Sequence variants of a nanobody against subtilisin inhibitor CLSI-I-like

Target, subtilisin inhibitor CLSI-I-like from Malvales: MAENQHSQPSEKQPGESTDSTPVLPRTYGSLLGSNTPPKMEWPELVGLTPAEAETKIKEDMPRVHIQVVQANSFVTMDFNQGRVRLFLDPSGKVQRLPRIG

Starting nanobody (VHH): EVQLVESGGRLVRTGGSLRLSCAASGDTFSIDVVGWFRQAPGKEREVVAEIYPRYPVTWHADFVKGRFTISRDNAKNTVYLQMNSLKPEDTAVYYCAANLYDNFSGERDHWGQGTQVTVSS

Co-folded model of the target and the binder:
């Protein structure tokens, strides 16, 4: 008897649901064709130019708003799920780890 | 709460080397990024280097290129700044500072008291 008897095959991990996609509000998990968590951070972009960083972020999230923040500039203290801030160093390269917020 | 304590600052000769330590205590799991900053008399404070403890990611300012290296010993909750080929213009009070994961503004949440580095000719 495998674990699947204990773990019922109800859409607990609904990825590609096997039926004709019933429409219920999703309170859990993403259904965008990937079971991986959404990318929220881009550590690989530290040290790159803003143009290179923007290109990579847009490949991962085409609709995201990118706010380029110059060295020593003020920003609002809010959280925005549709935004990535790129904090630049004085030479104009990405200084901080870019992330959603 | 997180507390940061710098140590290791002292007088050294031009061309010398020095390692600074930044020991973190308290809720260290909340730390997202640790940075070294410096402030010379009459100058604005400037960022020197940053490290993200959970990633193999560092950043160094151009003015310390090839001379300073930031690193971390996670077992000791300590961040280091190795300073080589020191110049008189590196004379400053050096501060470590950290941001916690819930800070989205880019401002530093916590600062150490600073440690004086003096480079003589």

Residues were numbered sequentially along each chain, without an antibody scheme. The site lay mostly on target loops, including E41, V46, M77, F79, Q95, R96, L97 and R99, with P43 on a helix and R85 and D89 on strands. Every binding outcome and structure here came from computation, not measurement. Each variant was made from, and compared with, the best design at that point (the parent), and all edits were in the binder.

Variant 1. R108→Q probably left the binder holding the target about as tightly, by prediction. In CDR3, R108 had placed a positive charge close to target R96, whereas neutral glutamine only grazed that residue, and binder E50 gained packing against it. Removing the like charge was apparently not enough to help, and the parent was kept.

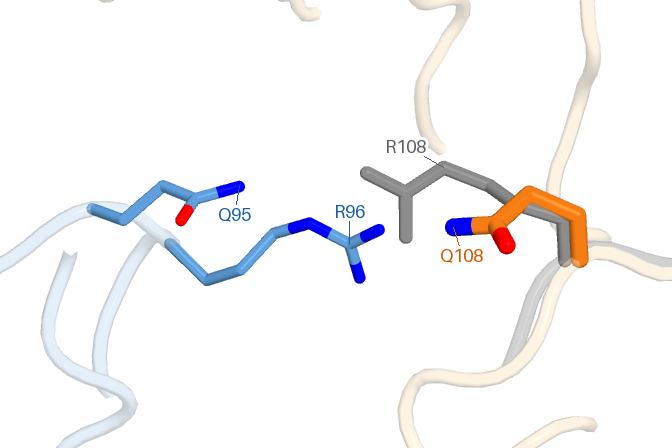
R108→Q near target Q95 and R96, with the old side chain in gray, the new one in orange and target residues in blue. Each close-up shows one of several predicted models, with close polar atoms joined by dashes; the text follows the consensus of the predictions, so the two can differ.

Variant 2. The W59→P edit seemed to hurt predicted binding severely. In CDR2, W59 had rested against target V46, D89 and Q95 and hydrogen-bonded to D89. Proline lacks both the broad ring and the hydrogen-bond donor, and it restricts the backbone, any of which might have mattered. The variant could not be placed reliably on the target and was dropped.

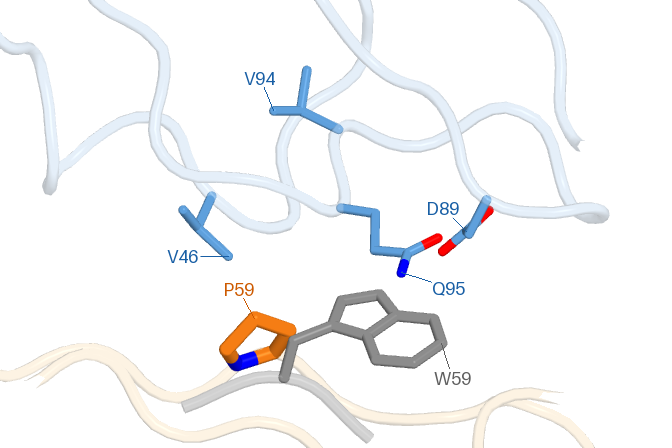
W59→P laid onto the parent's pose, with target V46, D89, V94 and Q95.

Variant 3. Predicted binding with R108→D worsened. An acid might have been expected to turn repulsion from target R96 into attraction, but no dependable binding geometry emerged. The contacts therefore offered no explanation, and R108 stayed.

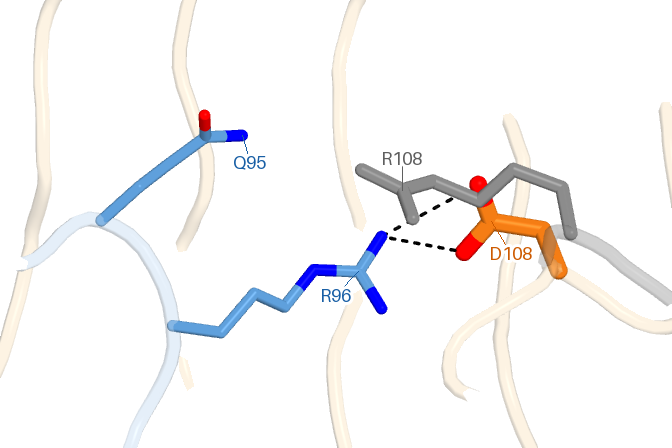
R108→D beside target Q95 and R96.

Variant 4. For F104→H, computed binding showed no clear movement. In CDR3, F104 had packed against target F79 and made a backbone hydrogen bond to R85. The smaller, more polar histidine made only glancing contact with target V75, F79, R85 and F87, which suggested that the phenylalanine's closer contacts were dispensable. The edit was not adopted.

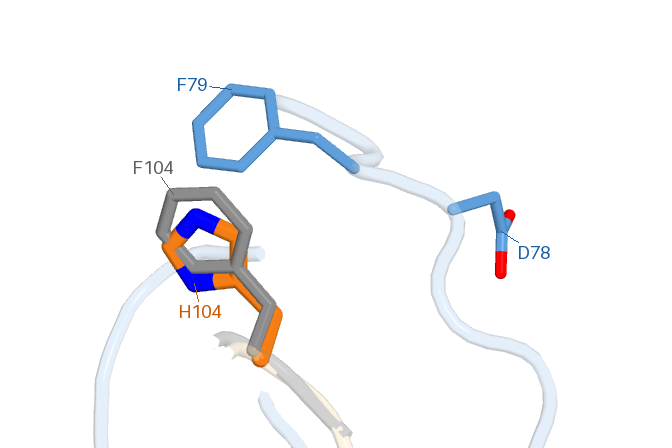
F104→H with target D78 and F79.

Variant 5. Against the parent, Y52→I likely lost by a wide margin on predicted binding. Y52, in CDR2, had lain against target L97 and hydrogen-bonded to R96 and the L97 backbone. Isoleucine is hydrophobic but has neither the reach nor the hydroxyl of tyrosine, a plausible reason why its complex was uncertain. Y52 was retained.

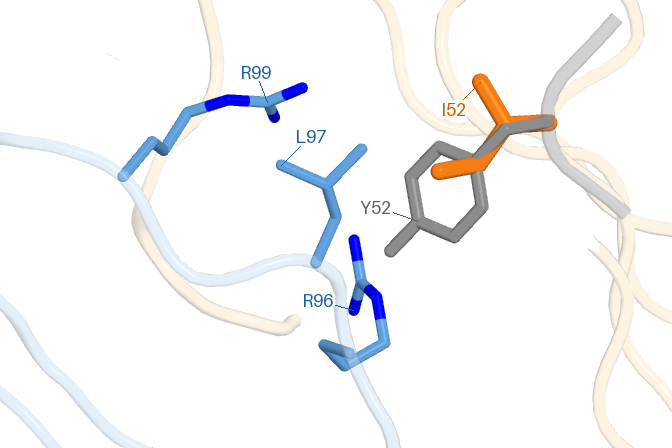
Y52→I laid onto the parent's pose, with target R96, L97 and R99.

Variant 6. In the model, E50→L probably left the nanobody binding far less tightly. The CDR2 glutamate had formed a hydrogen bond with target Q95, which a leucine side chain cannot do, and the variant had no well-defined placement. The position appeared to need a polar partner for Q95, and the parent stood.

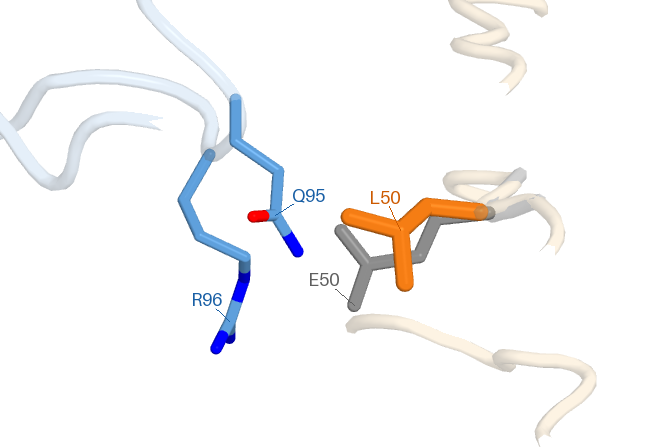
E50→L laid onto the parent's pose, with target Q95 and R96.

Variant 7. The D32→Y edit appeared to do great harm to predicted binding. D32, in CDR1, had formed a salt bridge with target R99. Tyrosine removed the negative charge and added bulk, and either could have accounted for the lack of a reliable pose. The edit was discarded.

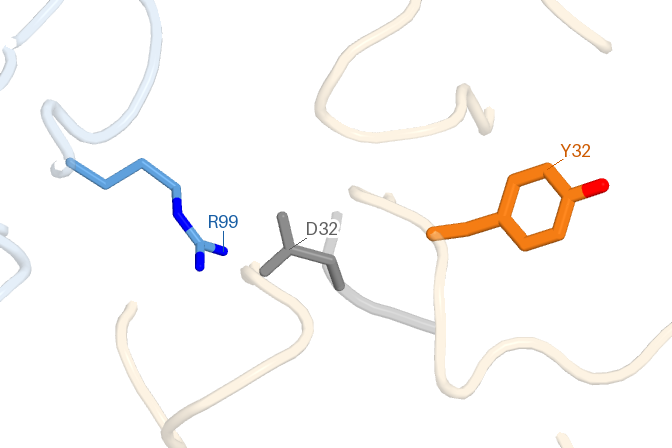
D32→Y with target R99.

Variant 8. Modelled binding with S105→D held at about the parent's level. Serine and aspartate both sat against target M77, so this CDR3 position seemed to accommodate a small acidic residue without profiting from its charge. S105 was kept.

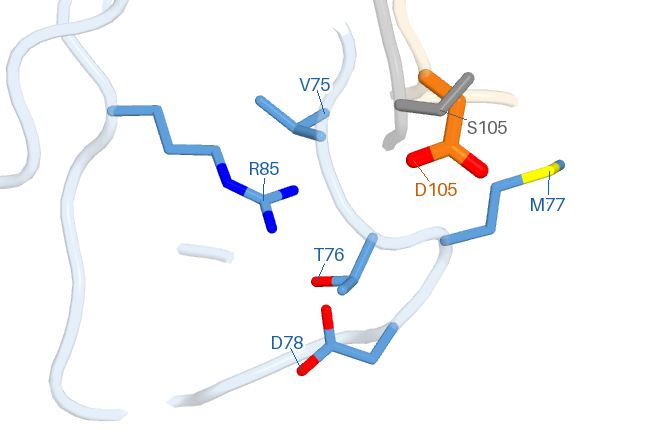
S105→D with target V75, T76, M77, D78 and R85.

Variant 9. For V57→Y, the direction of predicted binding was steeply downward. In CDR2, V57 had fitted against the nonpolar side chains of target P43 and V46. The much larger tyrosine may have crowded this patch, although its complex was too uncertain to show a clash. The parent was unchanged.

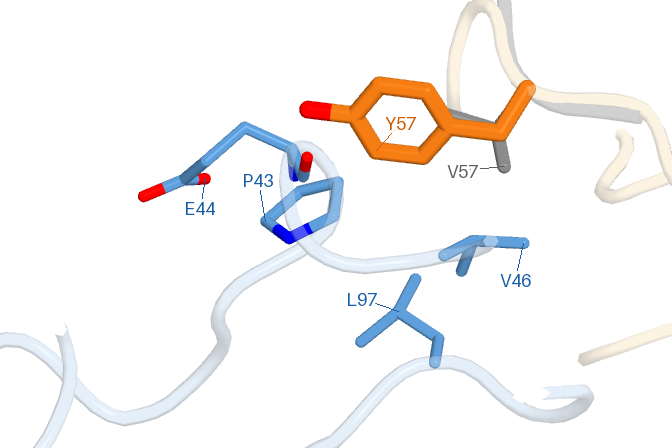
V57→Y laid onto the parent's pose, with target P43, E44, V46 and L97.

Variant 10. Compared with the parent, W59→N likely fell far behind on computed binding. Asparagine can donate a hydrogen bond, but it was probably too short to cover target V46, D89 and Q95 as tryptophan had. No trustworthy arrangement was obtained, and W59 remained.

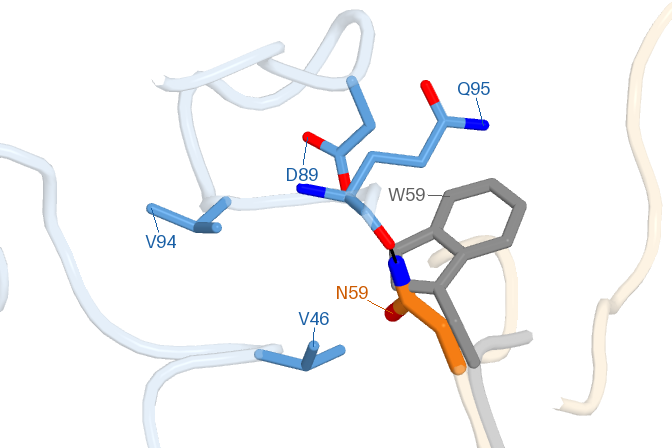
W59→N with target V46, D89, V94 and Q95.

Variant 11. N99→R was predicted to leave the binder much more loosely attached. Binder N99, in CDR3, had only brushed target R96, and the variant could not be positioned with confidence. A long, positive side chain may have crowded the interface or repelled R96, so even a light contact could limit what fitted. The edit was rejected.

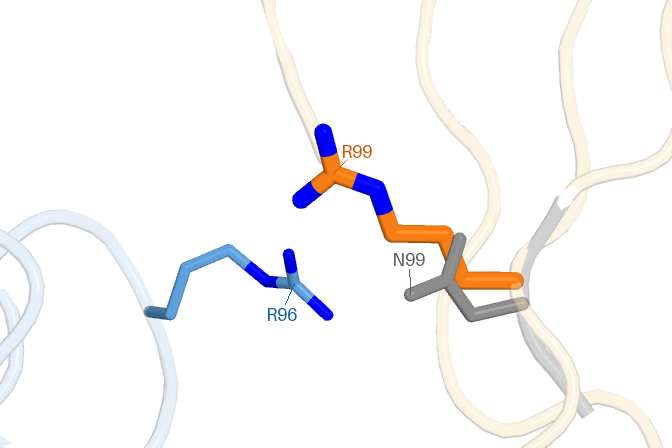
N99→R laid onto the parent's pose, with target R96.

Variant 12. The R108→Y edit seemed to help predicted binding. Tyrosine removed the like charge beside target R96 and touched that residue only lightly. Glutamine had done the same without benefit, so charge relief alone was an insufficient account. Aromatic rings often sit favorably beside arginine, but the contacts did not establish that here. This variant became the parent.

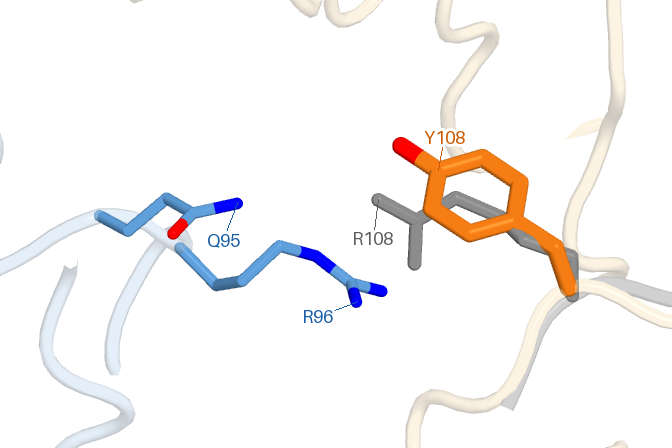
R108→Y beside target Q95 and R96.

Variant 13. Computed binding with P56→G improved. Neither residue at this CDR2 position made a consistent contact with the target, but the binder shifted on the site. Exchanging rigid proline for flexible glycine may have let the neighboring contact residues settle more favorably. G56 was carried forward with Y108.

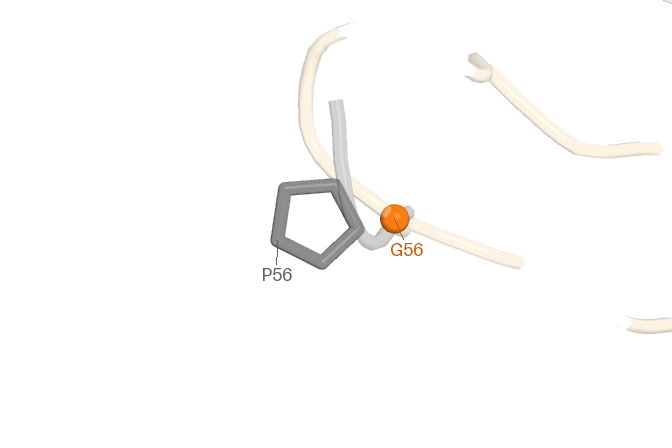
P56→G, with no target residue near enough to be drawn.

Variant 14. For W59→N on the new parent, predicted binding moved sharply downward. Here W59 had hydrogen-bonded to target D89 and packed against D89 and Q95, whereas asparagine again gave no reliable complex. The need for a large side chain seemed to persist, and the edit was dropped.

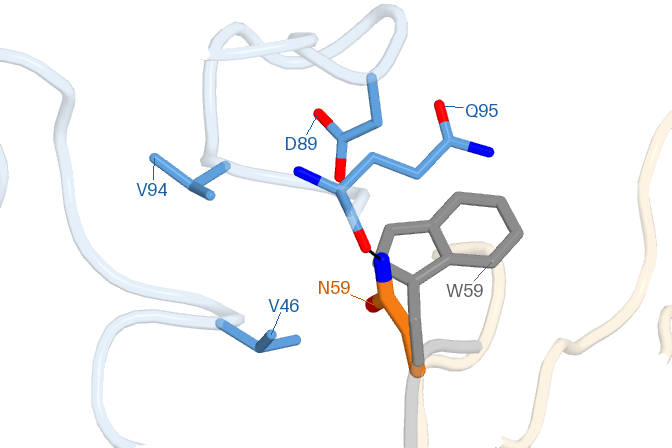
Close-up of W59→N among target V46, D89, V94 and Q95.

Variant 15. Against the parent, Y55→Q likely won on predicted binding. In CDR2, Y55 had hydrogen-bonded to target E41 and packed against E41, P43 and L97. Glutamine kept the hydrogen bond and the L97 contact, while the pose shifted and binder Y52 gained packing against target R96. The slimmer side chain may have allowed a better overall fit. Q55 joined G56 and Y108 in the parent.

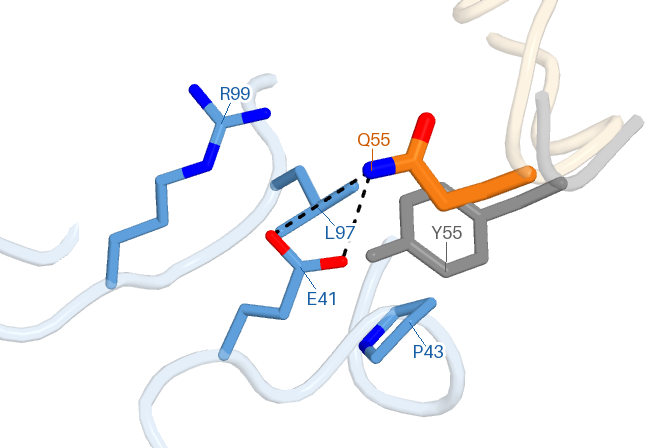
Y55→Q with target E41, P43, L97 and R99.

Variant 16. D32→Y, made on this parent, probably left modelled binding far weaker. The salt bridge to target R99 disappeared and the binder took a different pose, with tyrosine hydrogen-bonding to the backbones of target M40 and I100 and lying against E41, F79 and R99. These contacts apparently could not replace the charge pair and the original orientation. D32 was retained.

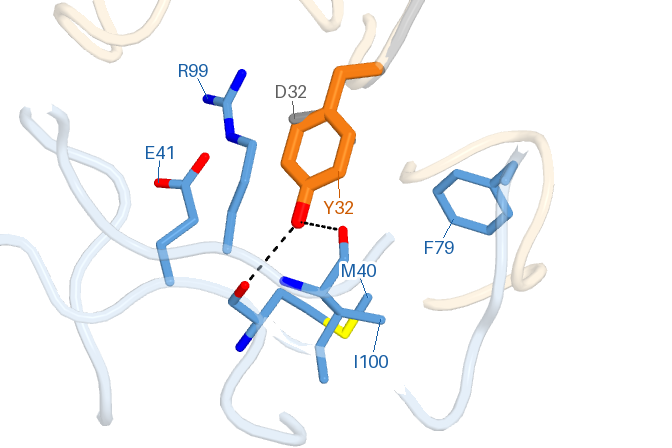
D32→Y, with the parent laid onto the new pose, beside target M40, E41, F79, R99 and I100.

Variant 17. The W59→Y edit seemed to hurt predicted binding. Tyrosine preserved the hydrogen bond to target D89 and the packing against D89 and Q95, so the contacts alone did not explain the loss. The penalty was milder than proline or asparagine had incurred on earlier parents, consistent with a smaller aromatic ring partly replacing the indole. W59 was kept.

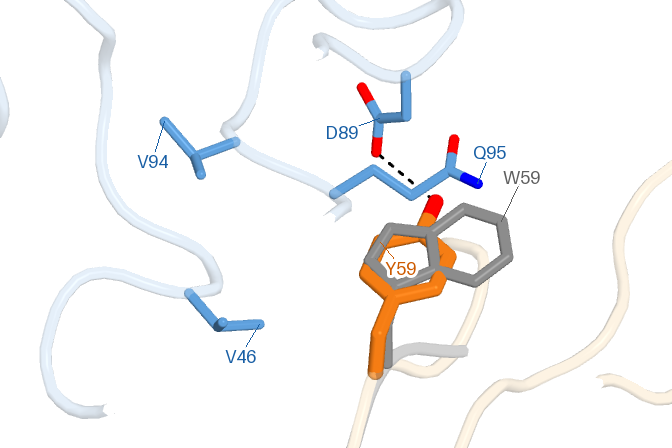
W59→Y with target V46, D89, V94 and Q95.

Variant 18. Predicted binding with Y52→F worsened greatly. Phenylalanine still lay against target R96 and L97, but the hydrogen bond to the L97 backbone was lost and the binder shifted. Because the residues differ only by a hydroxyl, that group appeared to anchor the pose, in agreement with the isoleucine result. The parent was retained.

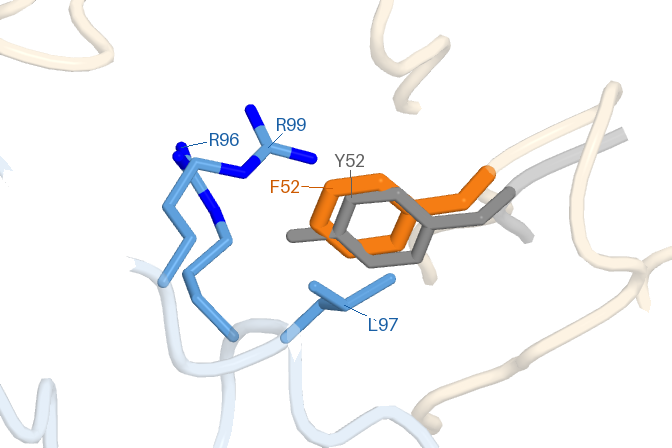
Y52→F with target R96, L97 and R99.

The best design overall carried Y55→Q/P56→G/R108→Y. It ranked far above the start in predicted binding, and its interface was modelled with confidence.

Final nanobody: EVQLVESGGRLVRTGGSLRLSCAASGDTFSIDVVGWFRQAPGKEREVVAEIYPRQGVTWHADFVKGRFTISRDNAKNTVYLQMNSLKPEDTAVYYCAANLYDNFSGEYDHWGQGTQVTVSS

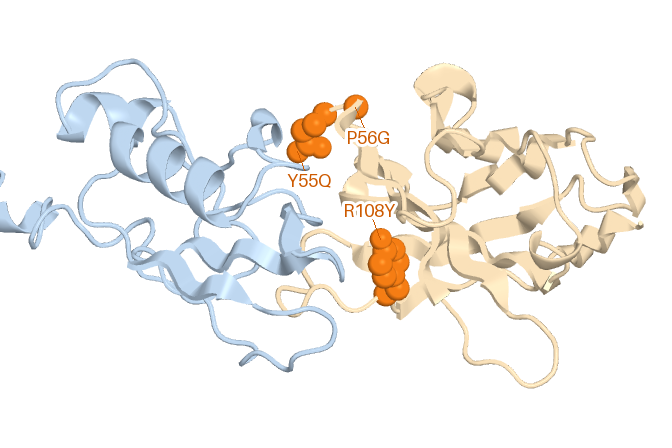
The whole final complex, with the target in pale blue, the binder in pale orange and the side chains of Y55→Q/P56→G/R108→Y as orange spheres.

The predictions favored an interface carried by binder D32 and CDR2. They called for an acid at position 32 facing target R99, glutamate at 50 bonding to target Q95, and tyrosine at 52, whose hydroxyl appeared to hold the target L97 backbone. Compact valine at 57 suited target P43 and V46, and tryptophan at 59 was the best residue tried against target D89 and Q95. Glutamine at 55, bonding to target E41, was favored alongside glycine at 56, though it was never tested without it.

In CDR3, the predictions preferred tyrosine at 108, near target R96, to which the backbone of binder G106 remained hydrogen-bonded. Histidine at 104 and aspartate at 105 were tolerated without gain. The choices they advised against were tyrosine at 32 or 57, leucine at 50, loss of the hydroxyl at 52, a smaller residue at 59, arginine at 99 and aspartate at 108.